Redesigning a nanobody against the response regulator Rcp1

Rcp1 is a bacterial response regulator, a type of protein used in two-component signalling.

Target sequence: MSDESNPPKVILLVEDSKADSRLVQEVLKTSTIDHELIILRDGLAAMAFLQQQGEYENSPRPNLILLDLNLPKKDGREVLAEIKQNPDLKRIPVVVLTTSHNEDDVIASYELHVNCYLTKSRNLKDLFKMVQGIESFWLETVTLPAA

Starting nanobody sequence: QVQLVESGGGLVQAGGSLRLSCAVSGRTFSNFAMGWFRQAPGKEREFVAGINPLGTNTYVADSAKGRFTISRDNAKNSVYLQMDSLKPEDTALYYCAAEEVVLKNTIILGDGWEYWGQGTQVTVSS

In silico complex, binder last:
């Protein structure tokens, strides 16, 4: 039986672009799903948060991770690998949202069992629609694992 | 232009309390996620606490949990850090940080904040 504590869904966004993080926020403003957004701007902080290390020892576990591959301090490709190789973290859905069109990045990400890989559109209107698709599918439609 | 001015630091004995304040000017304060950081000599700056624009959700780093409380007063354009049961290891330069957000339930953690204050010194003697 699932935990029925009824807390808001925790979304972790790992993204160093303030413009892209603002766009994600704009989409989430219209969501009917109760949620909390946590933003981290580098991969090192992301792993410390997820592993509950240091000042993050009692951090909440996210229900969904939105991850850019191009991150300072620790690359998002490394973050994805560490998440999916960790038995305590691998169940958390990871949606990659990144500018990389590199076919090797797509293949490597799915070999690491990414749940979804989205290449950011250069067109702002289409990027907004893409993020709306993330919200409607992952927050409204998908049954997310309990944290 | 956004300006953050910390105050309330000082010298206090172990076990004592201090309340830090950060006054924010230049833009609408209610649109800002706020955070407190600290940096001890020879150490990396570390996150202490964060609060969403509405003040309805907070996060306090484990080293300060149960002892420190972040709060905000949007009418006074200020964020506060109440520090109780202070220990010598809390000695540090304390910084206020701010990030303008559009989703008011957003908490920002880690580095990369838009605006920073100059810091206020907290010294805890044994």
């Amino acid at each position: 039986m699932s935990d029925e504590s009824n807390p808001p869904k925790v979304i972790l966004l790992v993204e160093d672009s303030k413009a892209d993080s603002r766009l994600v926020q704009e989409v989430l403003k219209t969501s009917t799903i109760d949620h909390e957004l946590i933003i981290l701007r580098d991969g090192l902080a992301a792993m410390a948060f997820l592993q509950q290390q240091g000042e993050y020892e009692n951090s909440p576990r996210p229900n969904l991770i939105l991850l850019d591959l191009n991150l300072p301090k620790k690359d998002g490709r490394e973050v994805l690998a560490e998440i999916k190789q960790n038995p305590d973290l691998k169940r958390i859905p990871v949606v990659v949202l990144t500018t990389s069109h590199n076919e090797d990045d797509v293949i490597a990400s799915y070999e690491l069992h990414v749940n979804c890989y989205l290449t950011k559109s250069r067109n702002l209107k289409d990027l907004f629609k893409m993020v709306q698709g993330i919200e409607s599918f992952w927050l409204e439609t998908v049954t997310l694992p309990a944290a | 232009q956004v300006q953050l001015v910390e105050s309330g630091g000082g010298l206090v004995q172990a076990g004592g309390s201090l309340r830090l304040s950060c006054a924010v000017s230049g833009r609408t304060f209610s649109n800002f996620a706020m955070g407190w950081f600290r940096q001890a000599p020879g150490k990396e700056r570390e996150f202490v606490a964060g609060i969403n624009p509405l003040g309805t959700n907070t996060y306090v780093a484990d080293s300060a949990k149960g002892r420190f409380t972040i709060s905000r007063d949007n009418a006074k354009n200020s964020v506060y850090l109440q520090m109780d049961s202070l220990k010598p290891e809390d000695t540090a330069l304390y910084y206020c940080a701010a990030e303008e957000v559009v989703l008011k339930n957003t908490i920002i953690l880690g580095d990369g904040w838009e605006y920073w204050g100059q810091g206020t010194q907290v010294t805890v003697s044994s």

The site on Rcp1 comprised a helix running through K18 to K29, a strand from H35 to L40, and nearby residues including R41, F49, E55 to P60 and K73. The nanobody approached it mainly with its CDR3 loop, joined by CDR2 and part of the framework. Residues are numbered sequentially along each chain, without an antibody numbering scheme. All structures and binding effects described here were computed, and none was measured in a laboratory. Each variant was made from, and compared with, the working design, meaning the most favorable sequence up to that point.

1. D111→S, in CDR3, left predicted affinity essentially unchanged. The binder's aspartate had formed a salt bridge with target K73, whereas serine only grazed target R41, D42 and K73. The bridge therefore seemed to add little, as is common for exposed charges that water can satisfy equally well. The starting sequence remained the working design.

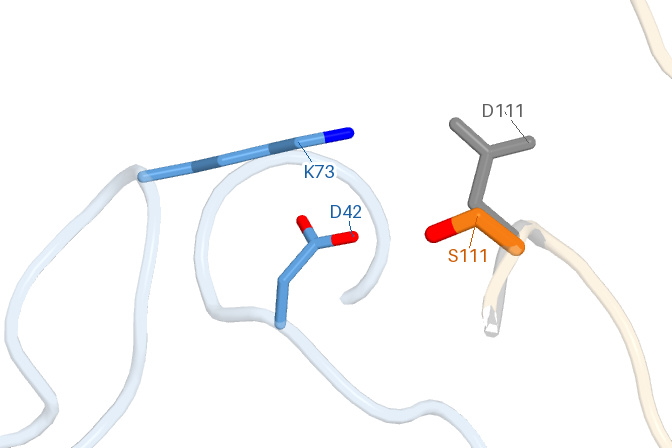
D111→S beside target D42 and K73, with the old side chain gray, the new one orange and target residues blue. Only one of the repeated predictions is pictured each time, with dashes for its possible hydrogen bonds; the text goes by what most predictions agree on, which may be fewer bonds.

2. T106→Y/I107→Q, both in CDR3, was predicted to weaken binding greatly and was discarded. Binder T106 had rested against target L37 and I39, while binder I107 had hydrogen-bonded to the same residues backbone to backbone, as neighboring strands do in a sheet. The model could not place the variant reliably. A bulky ring or a newly polar side chain may have disturbed the pairing, but the two could not be separated.

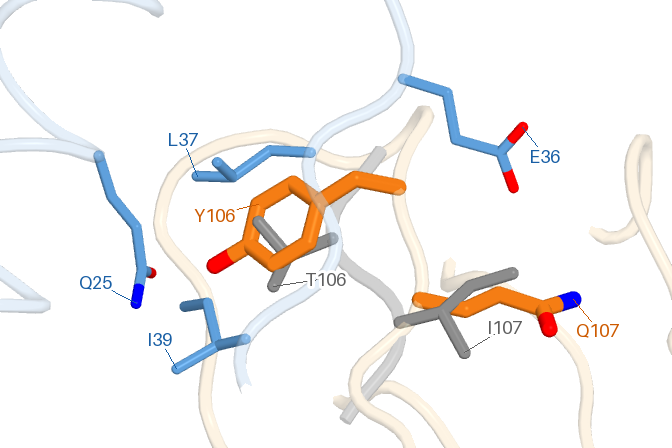
T106→Y/I107→Q with target Q25, E36, L37 and I39.

3. Predicted affinity fell with V102→D, and the valine was retained. This CDR3 residue had lain against R22, Q25, E26 and K29 on the target helix. Aspartate kept the backbone hydrogen bond to Q25 and gained a salt bridge with R22, but it gave up the packing and brought a negative charge near E26. Those costs apparently outweighed the new bridge.

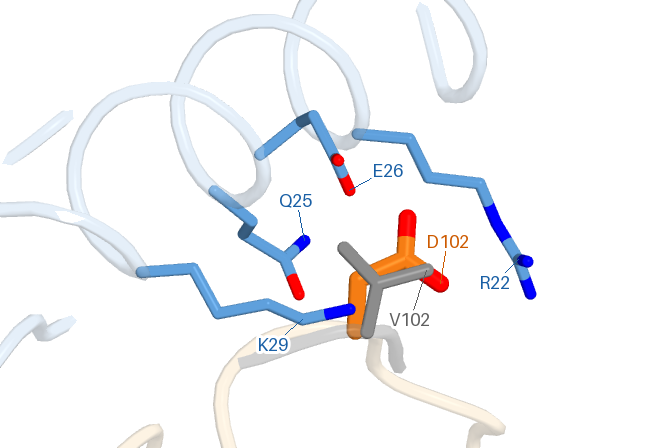
V102→D with target R22, Q25, E26 and K29.

4. N105→D/T106→M, in CDR3, made the nanobody far less likely to bind, by the model, and was dropped. Binder N105 had hydrogen-bonded to the backbone of target H35, just ahead of the contact between binder T106 and the target strand. No dependable bound arrangement emerged, so there were no new contacts to explain the loss.

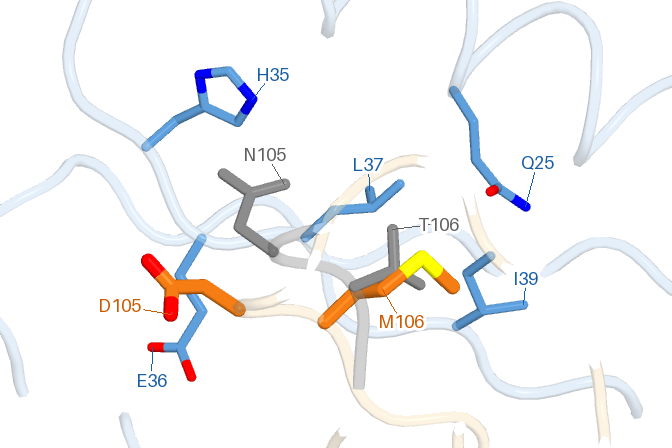
N105→D/T106→M with target Q25, H35, E36, L37 and I39.

5. N105→D alone also lowered predicted affinity, though less severely, and was not kept. The hydrogen bond to target H35 disappeared, and a backbone pairing with target L37 appeared. Asparagine can donate a hydrogen bond through its side-chain amide, which charged aspartate cannot, and this plausibly explained the decline. The milder result also suggested that T106→M had added to the damage in the preceding variant.

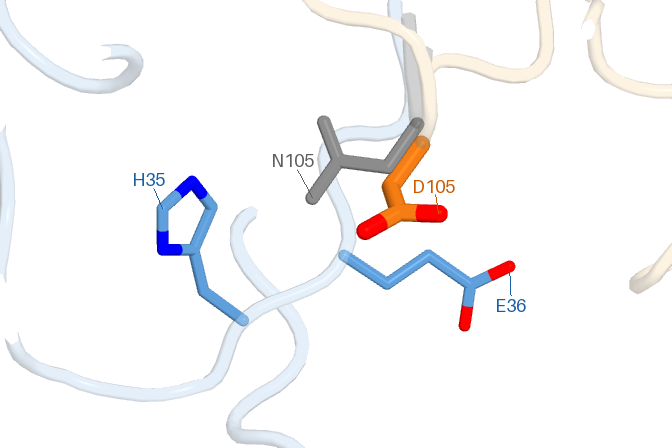
N105→D beside target H35 and E36.

6. Y59→F, in CDR2, was predicted to strengthen binding and entered the working design. Both rings lay against target Y56, S59 and P60, so the local contacts did not explain the gain. The tyrosine hydroxyl had no evident hydrogen-bond partner on the target, and removing it may have made the ring easier to bury. Elsewhere, binder E114 acquired a salt bridge with target R22.

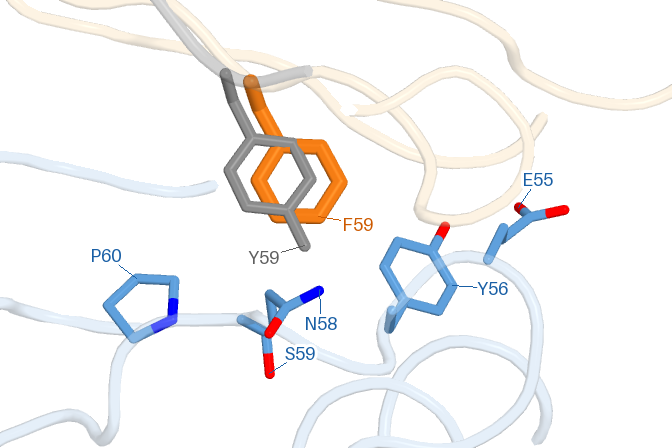
Y59→F with target E55, Y56, N58, S59 and P60.

7. With N57→Y/V102→W, predicted affinity rose, and both mutations were carried forward. In CDR2, binder residue 57 exchanged a hydrogen bond to target E36 for packing against it. In CDR3, tryptophan lay against target R22 and Q25, keeping the backbone hydrogen bond to Q25 and adding one to K29. A broad, uncharged ring can cover the long side chains of a polar helix without repelling any of them, which may have helped. Binder N105 and I107 also gained contacts with the target strand, while the bridge from binder E114 to target R22 was lost. Neither mutation could be credited alone.

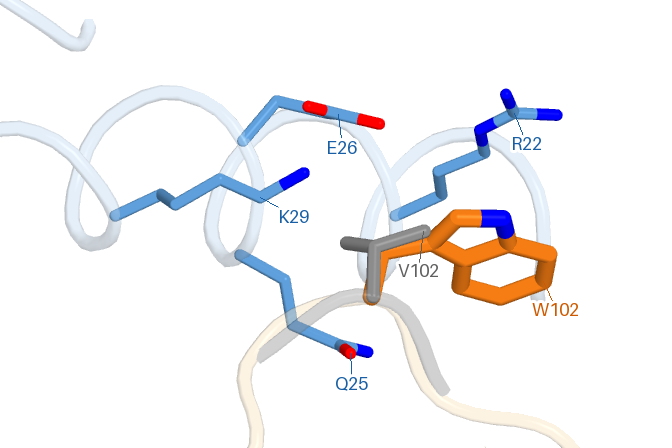
V102→W with target R22, Q25, E26 and K29.

8. Y57→G/I107→L was predicted to stabilize the complex further, and this variant became the working design. Glycine gave up the contact with target E36 and made no lasting replacement. Leucine preserved the backbone pairing with target L37 and I39 but lost isoleucine's contact with I38. Since both positions shed contacts, these did not account for the gain, although the result suggested that the binder could do without a side chain at 57.

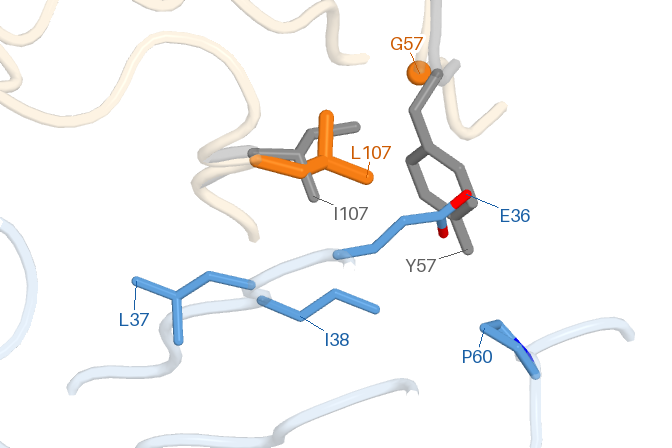
Y57→G/I107→L with target E36, L37, I38 and P60.

9. Predicted affinity was lower for W102→R/L107→I, and the working design stood. Arginine kept the backbone hydrogen bonds to target Q25 and K29 and formed a salt bridge with E26, but it also sat near the positive R22. This mirrored the aspartate variant: where the helix presented opposite charges together, either charge on the binder met a repulsion as well as a partner. That conflict may have offset a new bridge from binder E99 to target R22. The return to isoleucine preserved the strand pairing but could also have contributed.

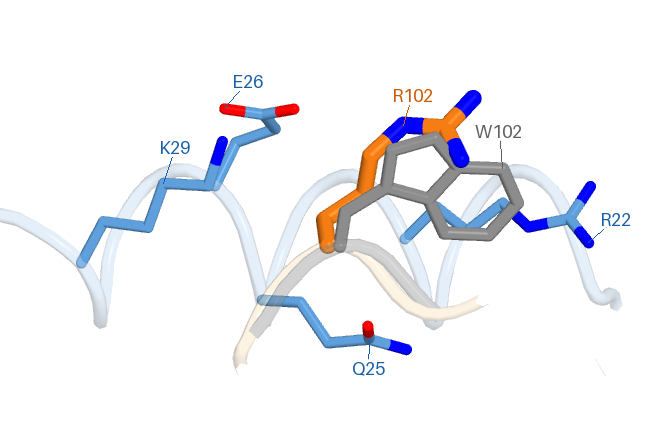
W102→R with target R22, Q25, E26 and K29.

10. T106→N/G110→V, in CDR3, sharply reduced predicted affinity and was set aside. Binder T106 had contacted target L37 and I39, and the backbone of binder G110 had hydrogen-bonded to target Y56. The model found no convincing placement for the variant. Asparagine suits a strand and a nonpolar surface less well than threonine, and valine cannot adopt many backbone shapes open to glycine, so either might have been responsible.

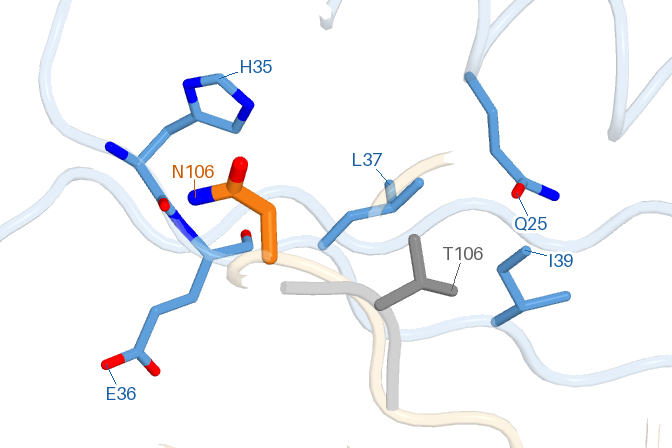
T106→N overlaid on the working design's pose, with target Q25, H35, E36, L37 and I39.

11. V101→G/I108→F, also in CDR3, was predicted to destabilize the complex severely and was not adopted. Binder V101 had only brushed target Q25, while binder I108 had sat against target I39. The variant's position on the target was too uncertain to interpret. Glycine might have loosened the loop, or phenylalanine might have crowded the paired strands.

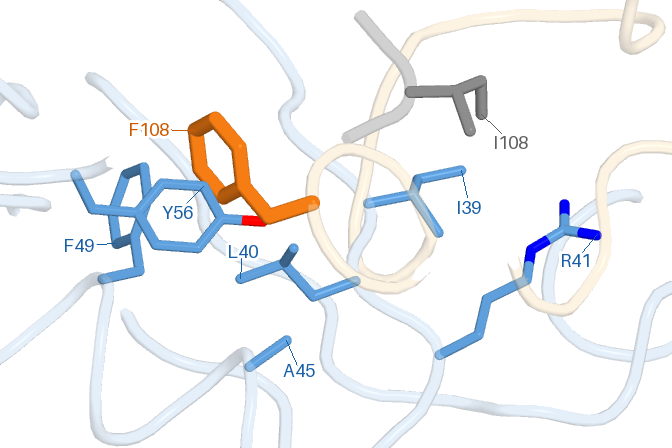
I108→F overlaid on the working design's pose, with target I39, L40, R41, A45, F49 and Y56.

12. For W102→S/L107→Y, predicted affinity was much lower, so neither mutation was retained. Serine hydrogen-bonded to target E26 and touched K29, but it lost the ring's packing against R22 and Q25 and the backbone bond to K29. Tyrosine kept the strand pairing and added contacts with target E36 and I38. Farther away, binder S63 lost its hydrogen bonding to target E55, and binder E99 its salt bridge with target K18. Poorer coverage of the helix, or a shift forced by the larger residue at 107, could have caused the drop.

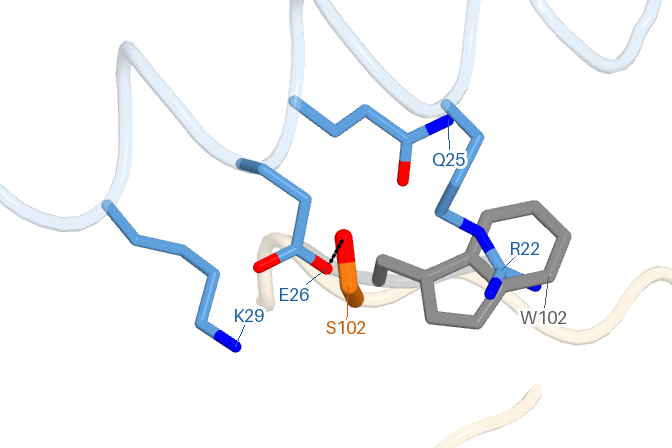
W102→S with target R22, Q25, E26 and K29.

13. F59→L/L103→S was predicted to weaken binding and was passed over. Leucine at binder position 59 still met target Y56 and S59. In CDR3, binder L103 had reached between the target helix and strand, touching Q25, L28, K29 and L37, whereas serine no longer reached the nonpolar L28 and L37. Losing this hydrophobic contact was a plausible cause, though the smaller residue at 59 and rearranged framework contacts around target E55 may have shared in it.

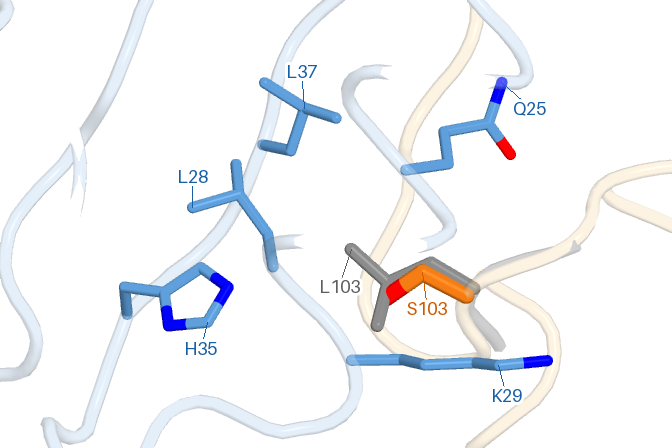
L103→S with target Q25, L28, K29, H35 and L37.

14. Predicted affinity fell steeply with G110→R/D111→L, leaving the working design unchanged. Arginine touched target A45 but lost glycine's backbone hydrogen bond to Y56, and leucine lost the bridge to K73 without finding a stable partner. Binder L109 also lost its backbone pairing with target I39, and binder S63 its bonding to target E55. Because serine had been tolerated at 111, the glycine replacement was the likelier cause, although leucine was never tested alone.

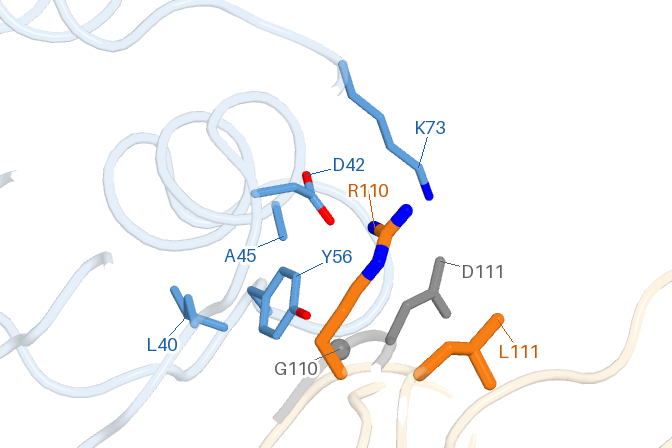
G110→R/D111→L with target L40, D42, A45, Y56 and K73.

15. N105→Y left the nanobody less likely to bind, by the model, and asparagine was kept. Like aspartate, tyrosine lost the hydrogen bond to the backbone of target H35 and paired with the backbone of L37. Binder T106 also lost its contact with target L37. The shared decline with such different side chains suggested that the small amide was particularly well suited to reaching H35.

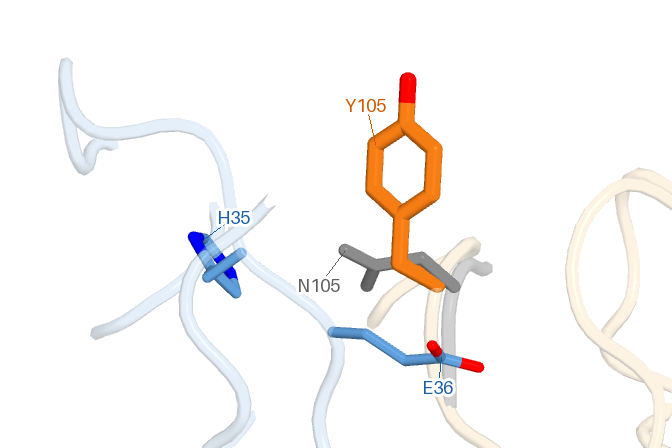
N105→Y beside target H35 and E36.

The best design overall was variant 8, which carried N57→G/Y59→F/V102→W/I107→L relative to the start. Its predicted affinity was far higher than that of the starting nanobody, and its interface was modelled with confidence.

Final nanobody sequence: QVQLVESGGGLVQAGGSLRLSCAVSGRTFSNFAMGWFRQAPGKEREFVAGINPLGTGTFVADSAKGRFTISRDNAKNSVYLQMDSLKPEDTALYYCAAEEVWLKNTLILGDGWEYWGQGTQVTVSS

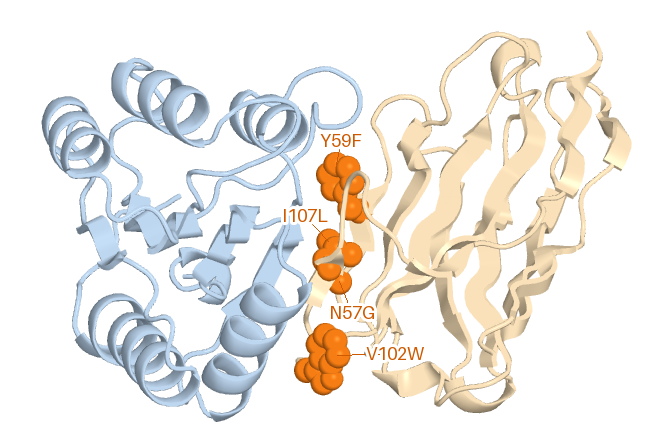
The final complex, with Rcp1 pale blue, the nanobody pale orange and side chains that differ from the start shown as orange spheres.

The predictions favored a CDR3 that paired with the Rcp1 strand at L37 and I39 through the backbone of binder residues 107 and 109. Around that pairing, they favored a hydrogen-bonding asparagine at 105, a compact threonine at 106, aliphatic side chains at 107 and 108, and glycine at 110, though most of these preferences came from paired mutations. Binder L109, against target I38, F49 and Y56, was never varied.

On the target helix, the favored combination was a large, uncharged aromatic residue at binder position 102 and a leucine at 103 reaching target L28 and L37. In CDR2, phenylalanine was preferred to tyrosine at 59, while 57 could be glycine. Binder E99 and framework residues 61 to 63 and 65 supplied further contacts but were not tested. By the model, the changes to avoid were either charge at 102, loss of the amide at 105, a small polar residue at 103, and replacement of T106 or G110. The salt bridge at 111 appeared dispensable, and new bridges at 102 did not bring higher predicted affinity.